Interviewer: The target is a MmcQ/YjbR family DNA-binding protein from Bacteroidota.

Target sequence: MDIEAARTTTLAHFVAEEYDHFGRIAYRIPPKKAGGKPGRTFLTLWPDTGYAVLMLDADLQAGLLDHPSGAFGPHPSKWGAKGATIMLLEKVNVKIFHEAVGIAHAHAKR

Starting binder sequence: MEFKTVEELAKYLDAFFEGDESIKLGQRLRINIGNTTVKIETVDKDVVYVEMYENGKLVYEGNLSPFEADELLEVLKKEEQ

Every structure and outcome discussed here is computed, and none is measured.

The first design swaps the binder's phenylalanine 67 to leucine. What happens?

Designer: Predicted binding is improved, and this becomes the current lead. Phe67, in the binder's second helix, lies against the target's Val53, Met55, His75, Ser77 and Ala84. Leucine keeps His75 and Ala84, gives up the others and adds Trp79. A smaller, more flexible hydrophobic side chain may fit this patch more comfortably.

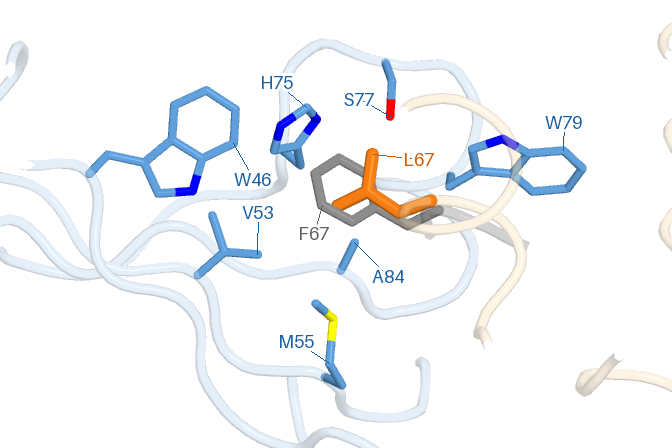
Phenylalanine 67 to leucine near the target's His75, Trp79 and Ala84, with the old side chain gray, the new one orange and target residues blue. Only one of the repeated predictions is pictured each time, with dashes for its possible hydrogen bonds; the text counts only contacts that most of the models share.

Interviewer: What about aspartate 44 to glutamate with glutamate 71 to isoleucine?

Designer: Predicted affinity increases, so both swaps join the current lead. Either acid at 44, in the second strand, forms a salt bridge with the target's Arg40. In the second helix, isoleucine gives up a hydrogen bond to the target's His21 and nestles against His21, Phe22, Arg24 and Trp46. Those rings plausibly suit a nonpolar neighbor, though the design doesn't separate the two swaps.

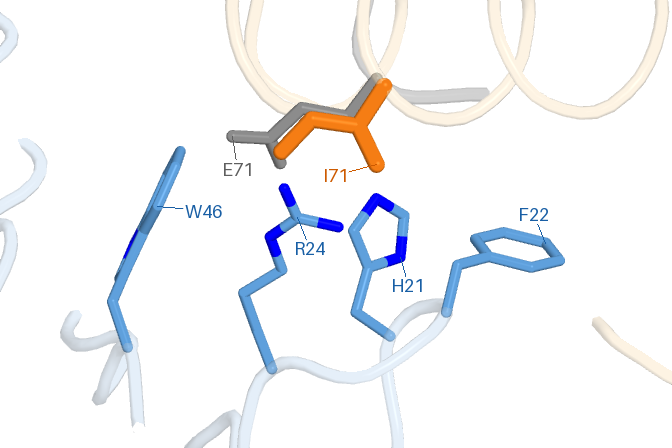
Glutamate 71 to isoleucine, with the target's His21, Phe22, Arg24 and Trp46.

Interviewer: And aspartate 46 to phenylalanine?

Designer: That is expected to hurt, so aspartate stays. This loop residue pairs with the target's Arg110, whereas phenylalanine rests against Lys82. Nonpolar contact with a lysine seems a poor substitute for the salt bridge.

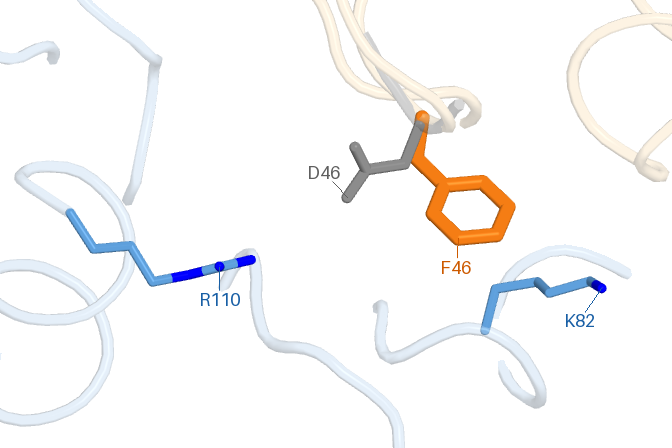
Aspartate 46 to phenylalanine, with the target's Lys82 and Arg110.

Interviewer: Suppose glutamate 18 goes to aspartate and leucine 67 to alanine.

Designer: Predicted binding is greatly reduced. Glu18, in the first helix, pairs with the target's Lys78 and leans on Trp79; the shorter aspartate pairs with Lys82 instead. Ala67 touches the target's Trp79 but loses His75. Shortening both may leave this region underfilled, but neither swap can be blamed alone.

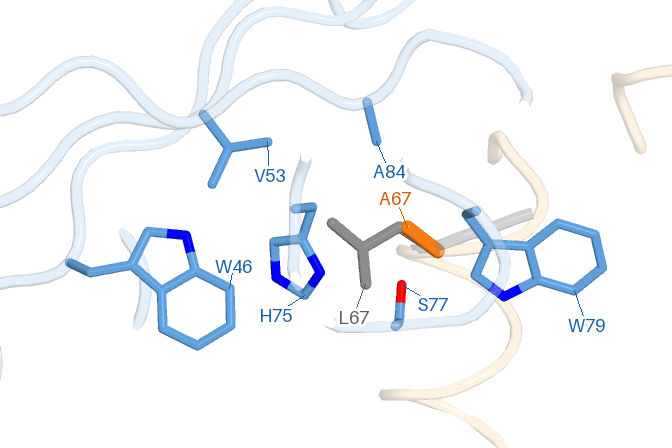
Leucine 67 to alanine, with target residues including His75, Trp79 and Ala84.

Interviewer: How does serine 65 to isoleucine fare with glutamate 68 to aspartate?

Designer: The pair is predicted to be severely damaging. In the current lead, loop residue Ser65 only grazes the target's Met55, while Glu68 in the second helix hydrogen-bonds to Tyr19, His21 and Thr41. The new design has no reliably placed complex, so there are no new contacts to explain the loss.

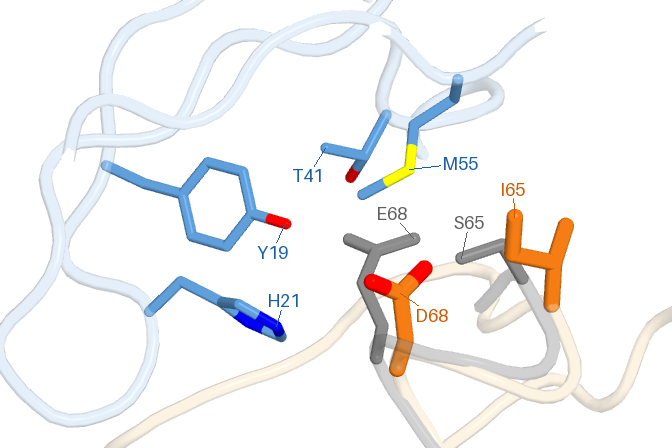
Serine 65 to isoleucine and glutamate 68 to aspartate, with the target's Tyr19, His21, Thr41 and Met55.

Interviewer: Take phenylalanine 17 to aspartate together with proline 66 to alanine.

Designer: Predicted affinity decreases sharply. Both positions, in the first and second helices respectively, touch the target's Trp79 before and after, and Asp17 adds a backbone hydrogen bond to Lys82. However, the binder's Glu18 loses Trp79 and its Asp46 loses Arg110. A charge may be a poor replacement for a ring beside tryptophan, though either swap could contribute.

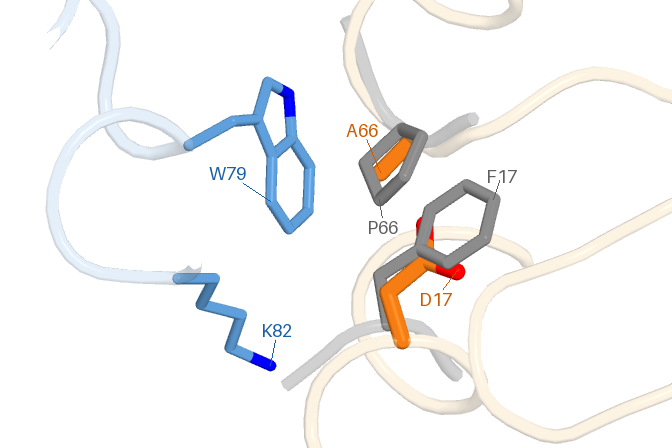
Phenylalanine 17 to aspartate and proline 66 to alanine, with the target's Trp79 and Lys82.

Interviewer: What does tyrosine 60 to phenylalanine do?

Designer: Predicted binding is essentially unchanged, and the current lead stands. This fourth-strand residue loses its hydrogen bond to the target's His21, but the ring sits against Tyr19, His21 and Phe22. The hydroxyl appears dispensable.

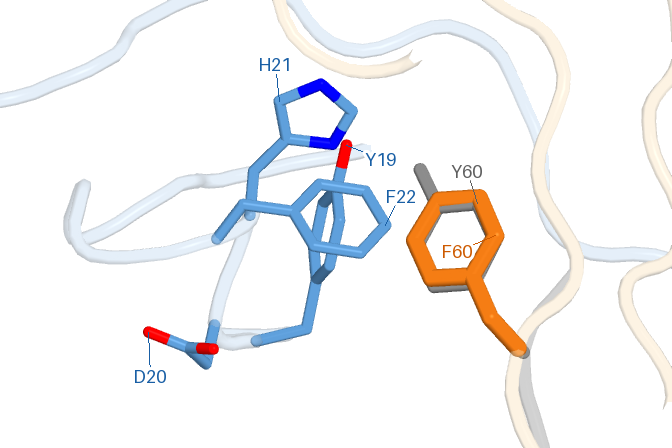
Tyrosine 60 to phenylalanine, with the target's Tyr19, His21 and Phe22.

Interviewer: And aspartate 14 to glutamate, with glutamate 44 back to aspartate?

Designer: Together they are predicted to be tolerated, without displacing the current lead. Position 14, in the first helix, keeps its salt bridge to the target's Lys78, and position 44 keeps Arg40. Length seems to matter little for these acids, which hints that Ile71 supplied the earlier gain.

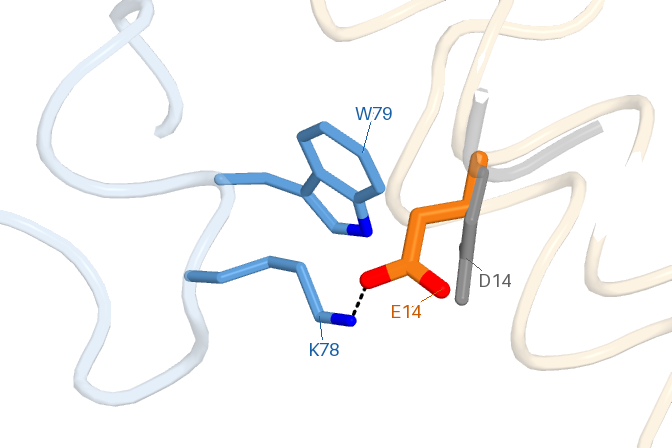
Aspartate 14 to glutamate, with the target's Lys78 and Trp79.

Interviewer: What about proline 66 to glycine?

Designer: Predicted affinity holds about level, so proline stays. Glycine scarcely reaches the target's Trp79, but the binder's Leu67 picks up that contact, perhaps compensating. This casts more suspicion on Asp17 in the design that also carried Ala66, although alanine and glycine aren't equivalent.

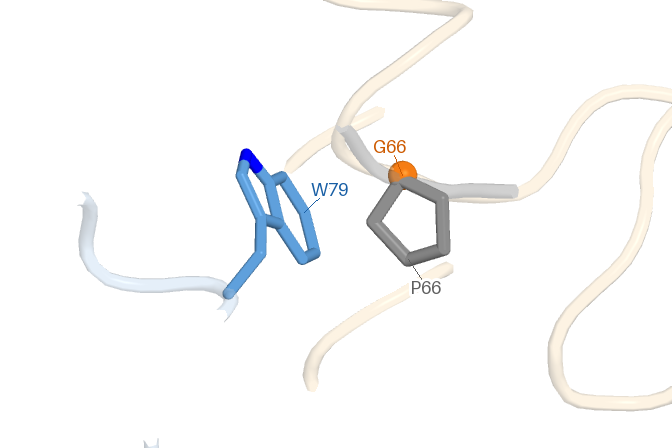
Proline 66 to glycine, beside the target's Trp79.

Interviewer: How does glutamate 68 to aspartate do alone?

Designer: It is predicted to be tolerated, and the current lead is kept. Aspartate retains the backbone hydrogen bond and packing with the target's His21 while losing Tyr19, Thr41 and Met55. Those longer-reaching contacts seem optional, so the earlier loss probably came from Ile65 or from the combination.

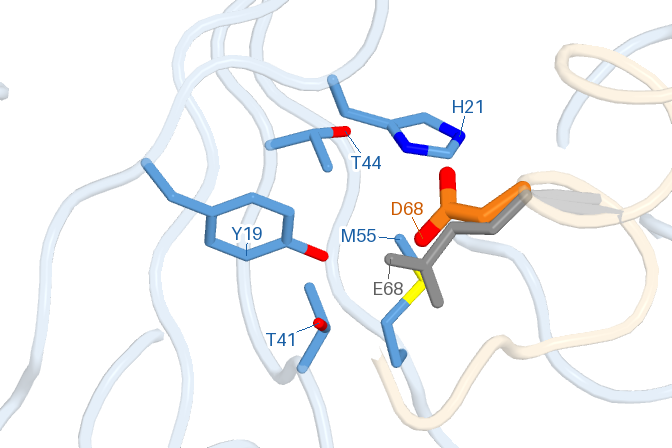
Glutamate 68 to aspartate, with the target's Tyr19, His21, Thr41 and Met55.

Interviewer: Now combine tyrosine 60 to phenylalanine with glutamate 61 to leucine.

Designer: Predicted binding is again about unchanged, and neither swap is kept. Phe60 sits as it did alone. Next to it, leucine preserves glutamate's backbone hydrogen bond to the target's Arg28 and its contact with Pro38. A bond made through the backbone needs no particular side chain, which may explain the tolerance.

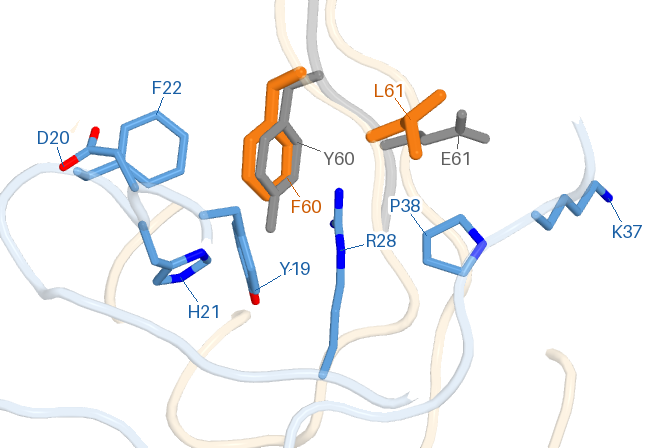
Tyrosine 60 to phenylalanine and glutamate 61 to leucine, with target residues including His21, Phe22, Arg28 and Pro38.

Interviewer: And methionine 52 to alanine?

Designer: Predicted affinity stays much the same, as does the current lead. Met52, in the third strand, touches the target's Phe22, while alanine makes no consistent contact. The binder's Tyr60, Ile71, Leu72 and Val75 also surround that ring, so methionine may be redundant.

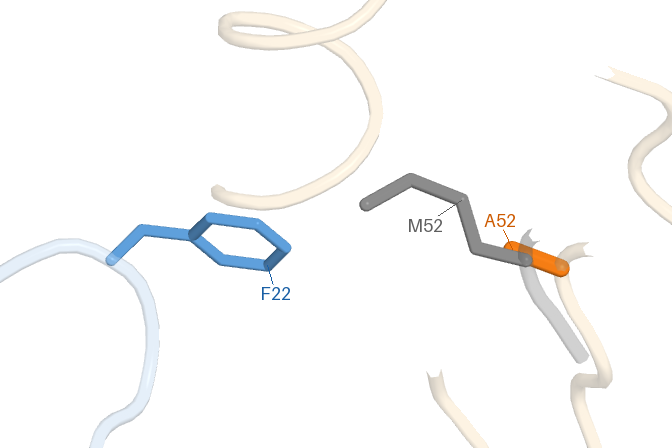
Methionine 52 to alanine, beside the target's Phe22.

Interviewer: What comes of aspartate 70 to isoleucine?

Designer: It is expected to hurt badly. Asp70, in the second helix, both touches the target's Trp79 and hydrogen-bonds to it. Isoleucine's side chain cannot accept a hydrogen bond from the tryptophan's ring NH. That is a plausible cause, but the new complex is too uncertain to confirm it.

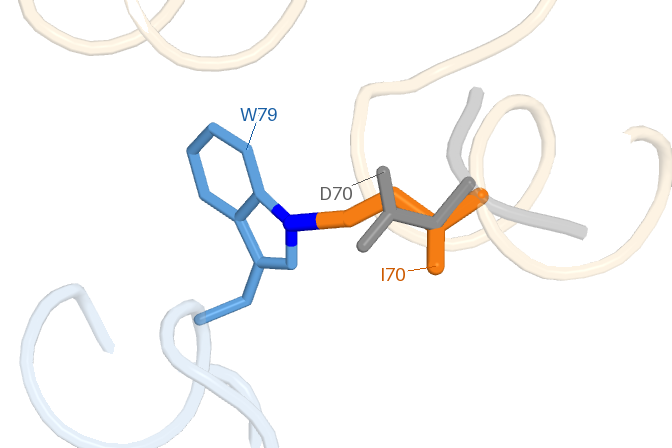
Aspartate 70 to isoleucine, beside the target's Trp79.

Interviewer: And proline 66 to tyrosine?

Designer: Predicted binding is strongly reduced. Tyrosine reaches beyond the target's Trp79 to Met55 and Lys82. Meanwhile the binder's Asp46 switches from Arg110 to Lys82, and its Glu68 loses Tyr19 and Met55. Since glycine is accepted here, the likely problem is bulk pushing the interface out of position.

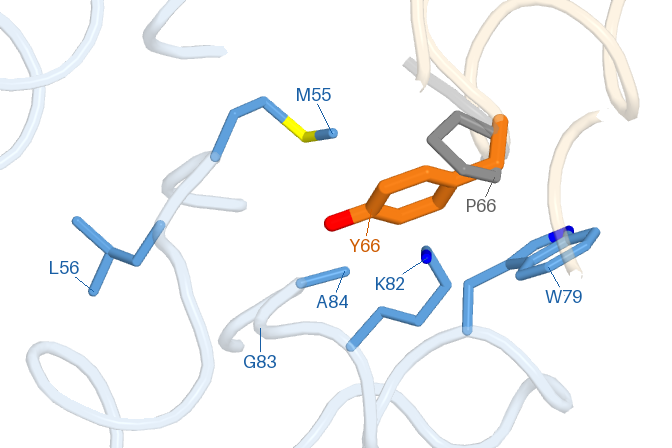
Proline 66 to tyrosine, with target residues including Met55, Trp79 and Lys82.

Interviewer: How about glutamate 61 to asparagine with leucine 72 to tryptophan?

Designer: Predicted affinity decreases. Asn61 keeps the target's Arg28 and Pro38, and Trp72, in the second helix, still touches Phe22. Nearby, the binder's Met52 loses Phe22, and its Tyr60 and Glu68 lose Tyr19. The large ring may crowd its neighbors, though its effect isn't isolated.

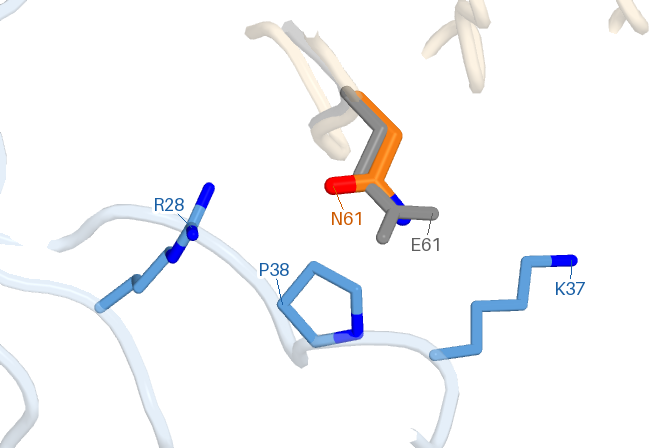
Glutamate 61 to asparagine, with the target's Arg28, Lys37 and Pro38.

Interviewer: Consider leucine 67 to aspartate with isoleucine 71 back to glutamate.

Designer: That combination is predicted to be highly damaging. Asp67 leaves the target's His75, touches Trp79 and hydrogen-bonds to Ser77. Glu71 bonds to the target's His21 and Arg24 but gives up Phe22 and Trp46. The new polar bonds probably cannot repay the cost of taking two charges out of water and losing nonpolar packing.

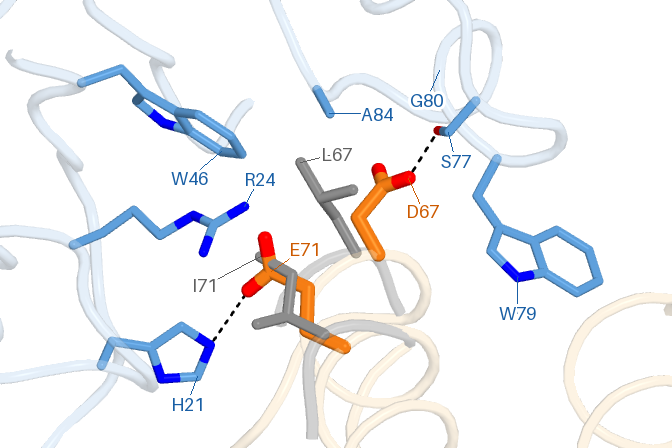
Leucine 67 to aspartate and isoleucine 71 to glutamate, with target residues including His21, Arg24, Trp46 and Ser77.

Interviewer: What does asparagine 63 to serine do?

Designer: It is predicted to be advantageous and enters the current lead. This fourth-strand residue keeps its hydrogen bond to the backbone of the target's Pro38 and adds a backbone-to-backbone bond with Thr41. The binder's Glu41 also gains the target's Lys37, and its Val47 gains Arg40, although Glu68 loses two hydrogen bonds. The smaller side chain may let the strand approach the target's loop more closely.

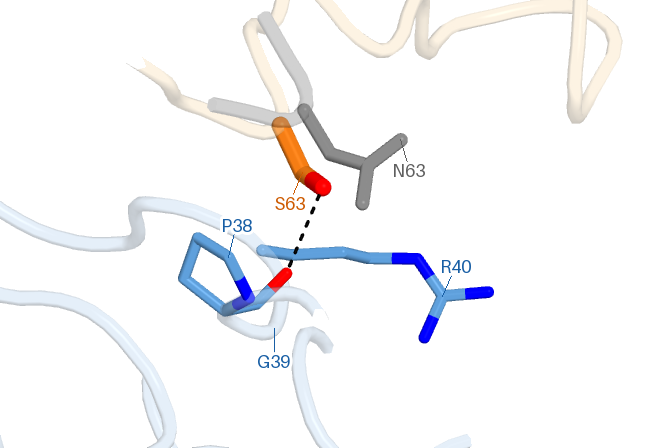
Asparagine 63 to serine, with the target's Pro38, Gly39 and Arg40.

Interviewer: And leucine 72 to glutamine?

Designer: Predicted binding is about unchanged, so leucine stays. Glutamine still touches the target's Phe22 and adds a hydrogen bond to His21, while the binder's Tyr60 shifts its hydrogen bond from His21 to Tyr19 and loses Phe22. The gains and losses may cancel.

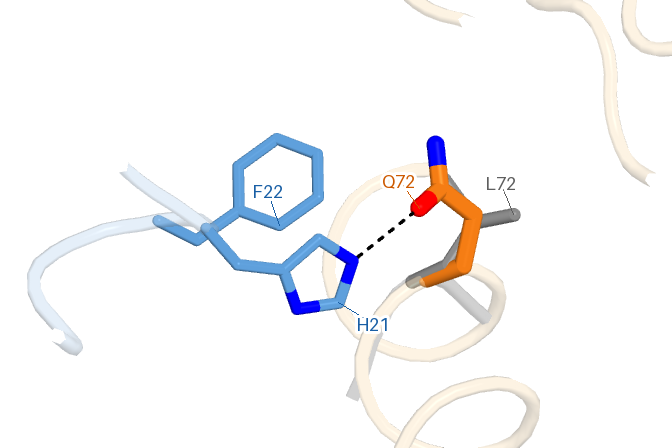
Leucine 72 to glutamine, with the target's His21 and Phe22.

Interviewer: Which design is best overall?

Designer: The one carrying Glu44, Ser63, Leu67 and Ile71. Its predicted binding is greatly improved over the start, and its interface is modelled with confidence.

Final binder sequence: MEFKTVEELAKYLDAFFEGDESIKLGQRLRINIGNTTVKIETVEKDVVYVEMYENGKLVYEGSLSPLEADILLEVLKKEEQ

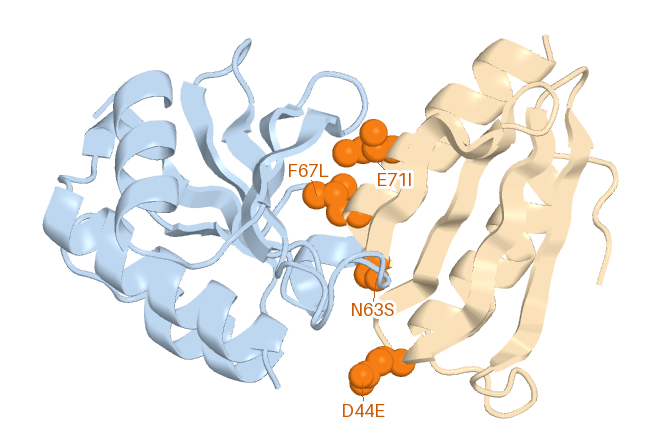
The whole final complex, with the target pale blue, the binder pale orange and side chains that differ from the start as orange spheres.

Interviewer: What does this target want from a binder?

Designer: The predictions favor a helix spanning two aromatic patches. For the target's His21, Phe22 and Trp46, they favor a nonpolar isoleucine at binder position 71, supported by a ring at 60. For the target's His75 and Trp79, they favor a medium-sized hydrophobic residue at 67, a hydrogen-bond acceptor at 70, something compact at 66 and probably a ring at 17.

Around those patches, they favor acids at binder positions 14, 18, 44 and 46, facing the target's Lys78, Arg40 and Arg110, and a small serine at 63 beside the Pro38 loop. Positions 52, 61, 68 and 72 allow some variation.

They argue against bulk at 66 and against replacing Asp46 or Asp70 with hydrophobic residues. Less certainly, because these swaps come in pairs, they disfavor isoleucine at 65, tryptophan at 72, alanine at 67 and acids at 17, 67 or 71.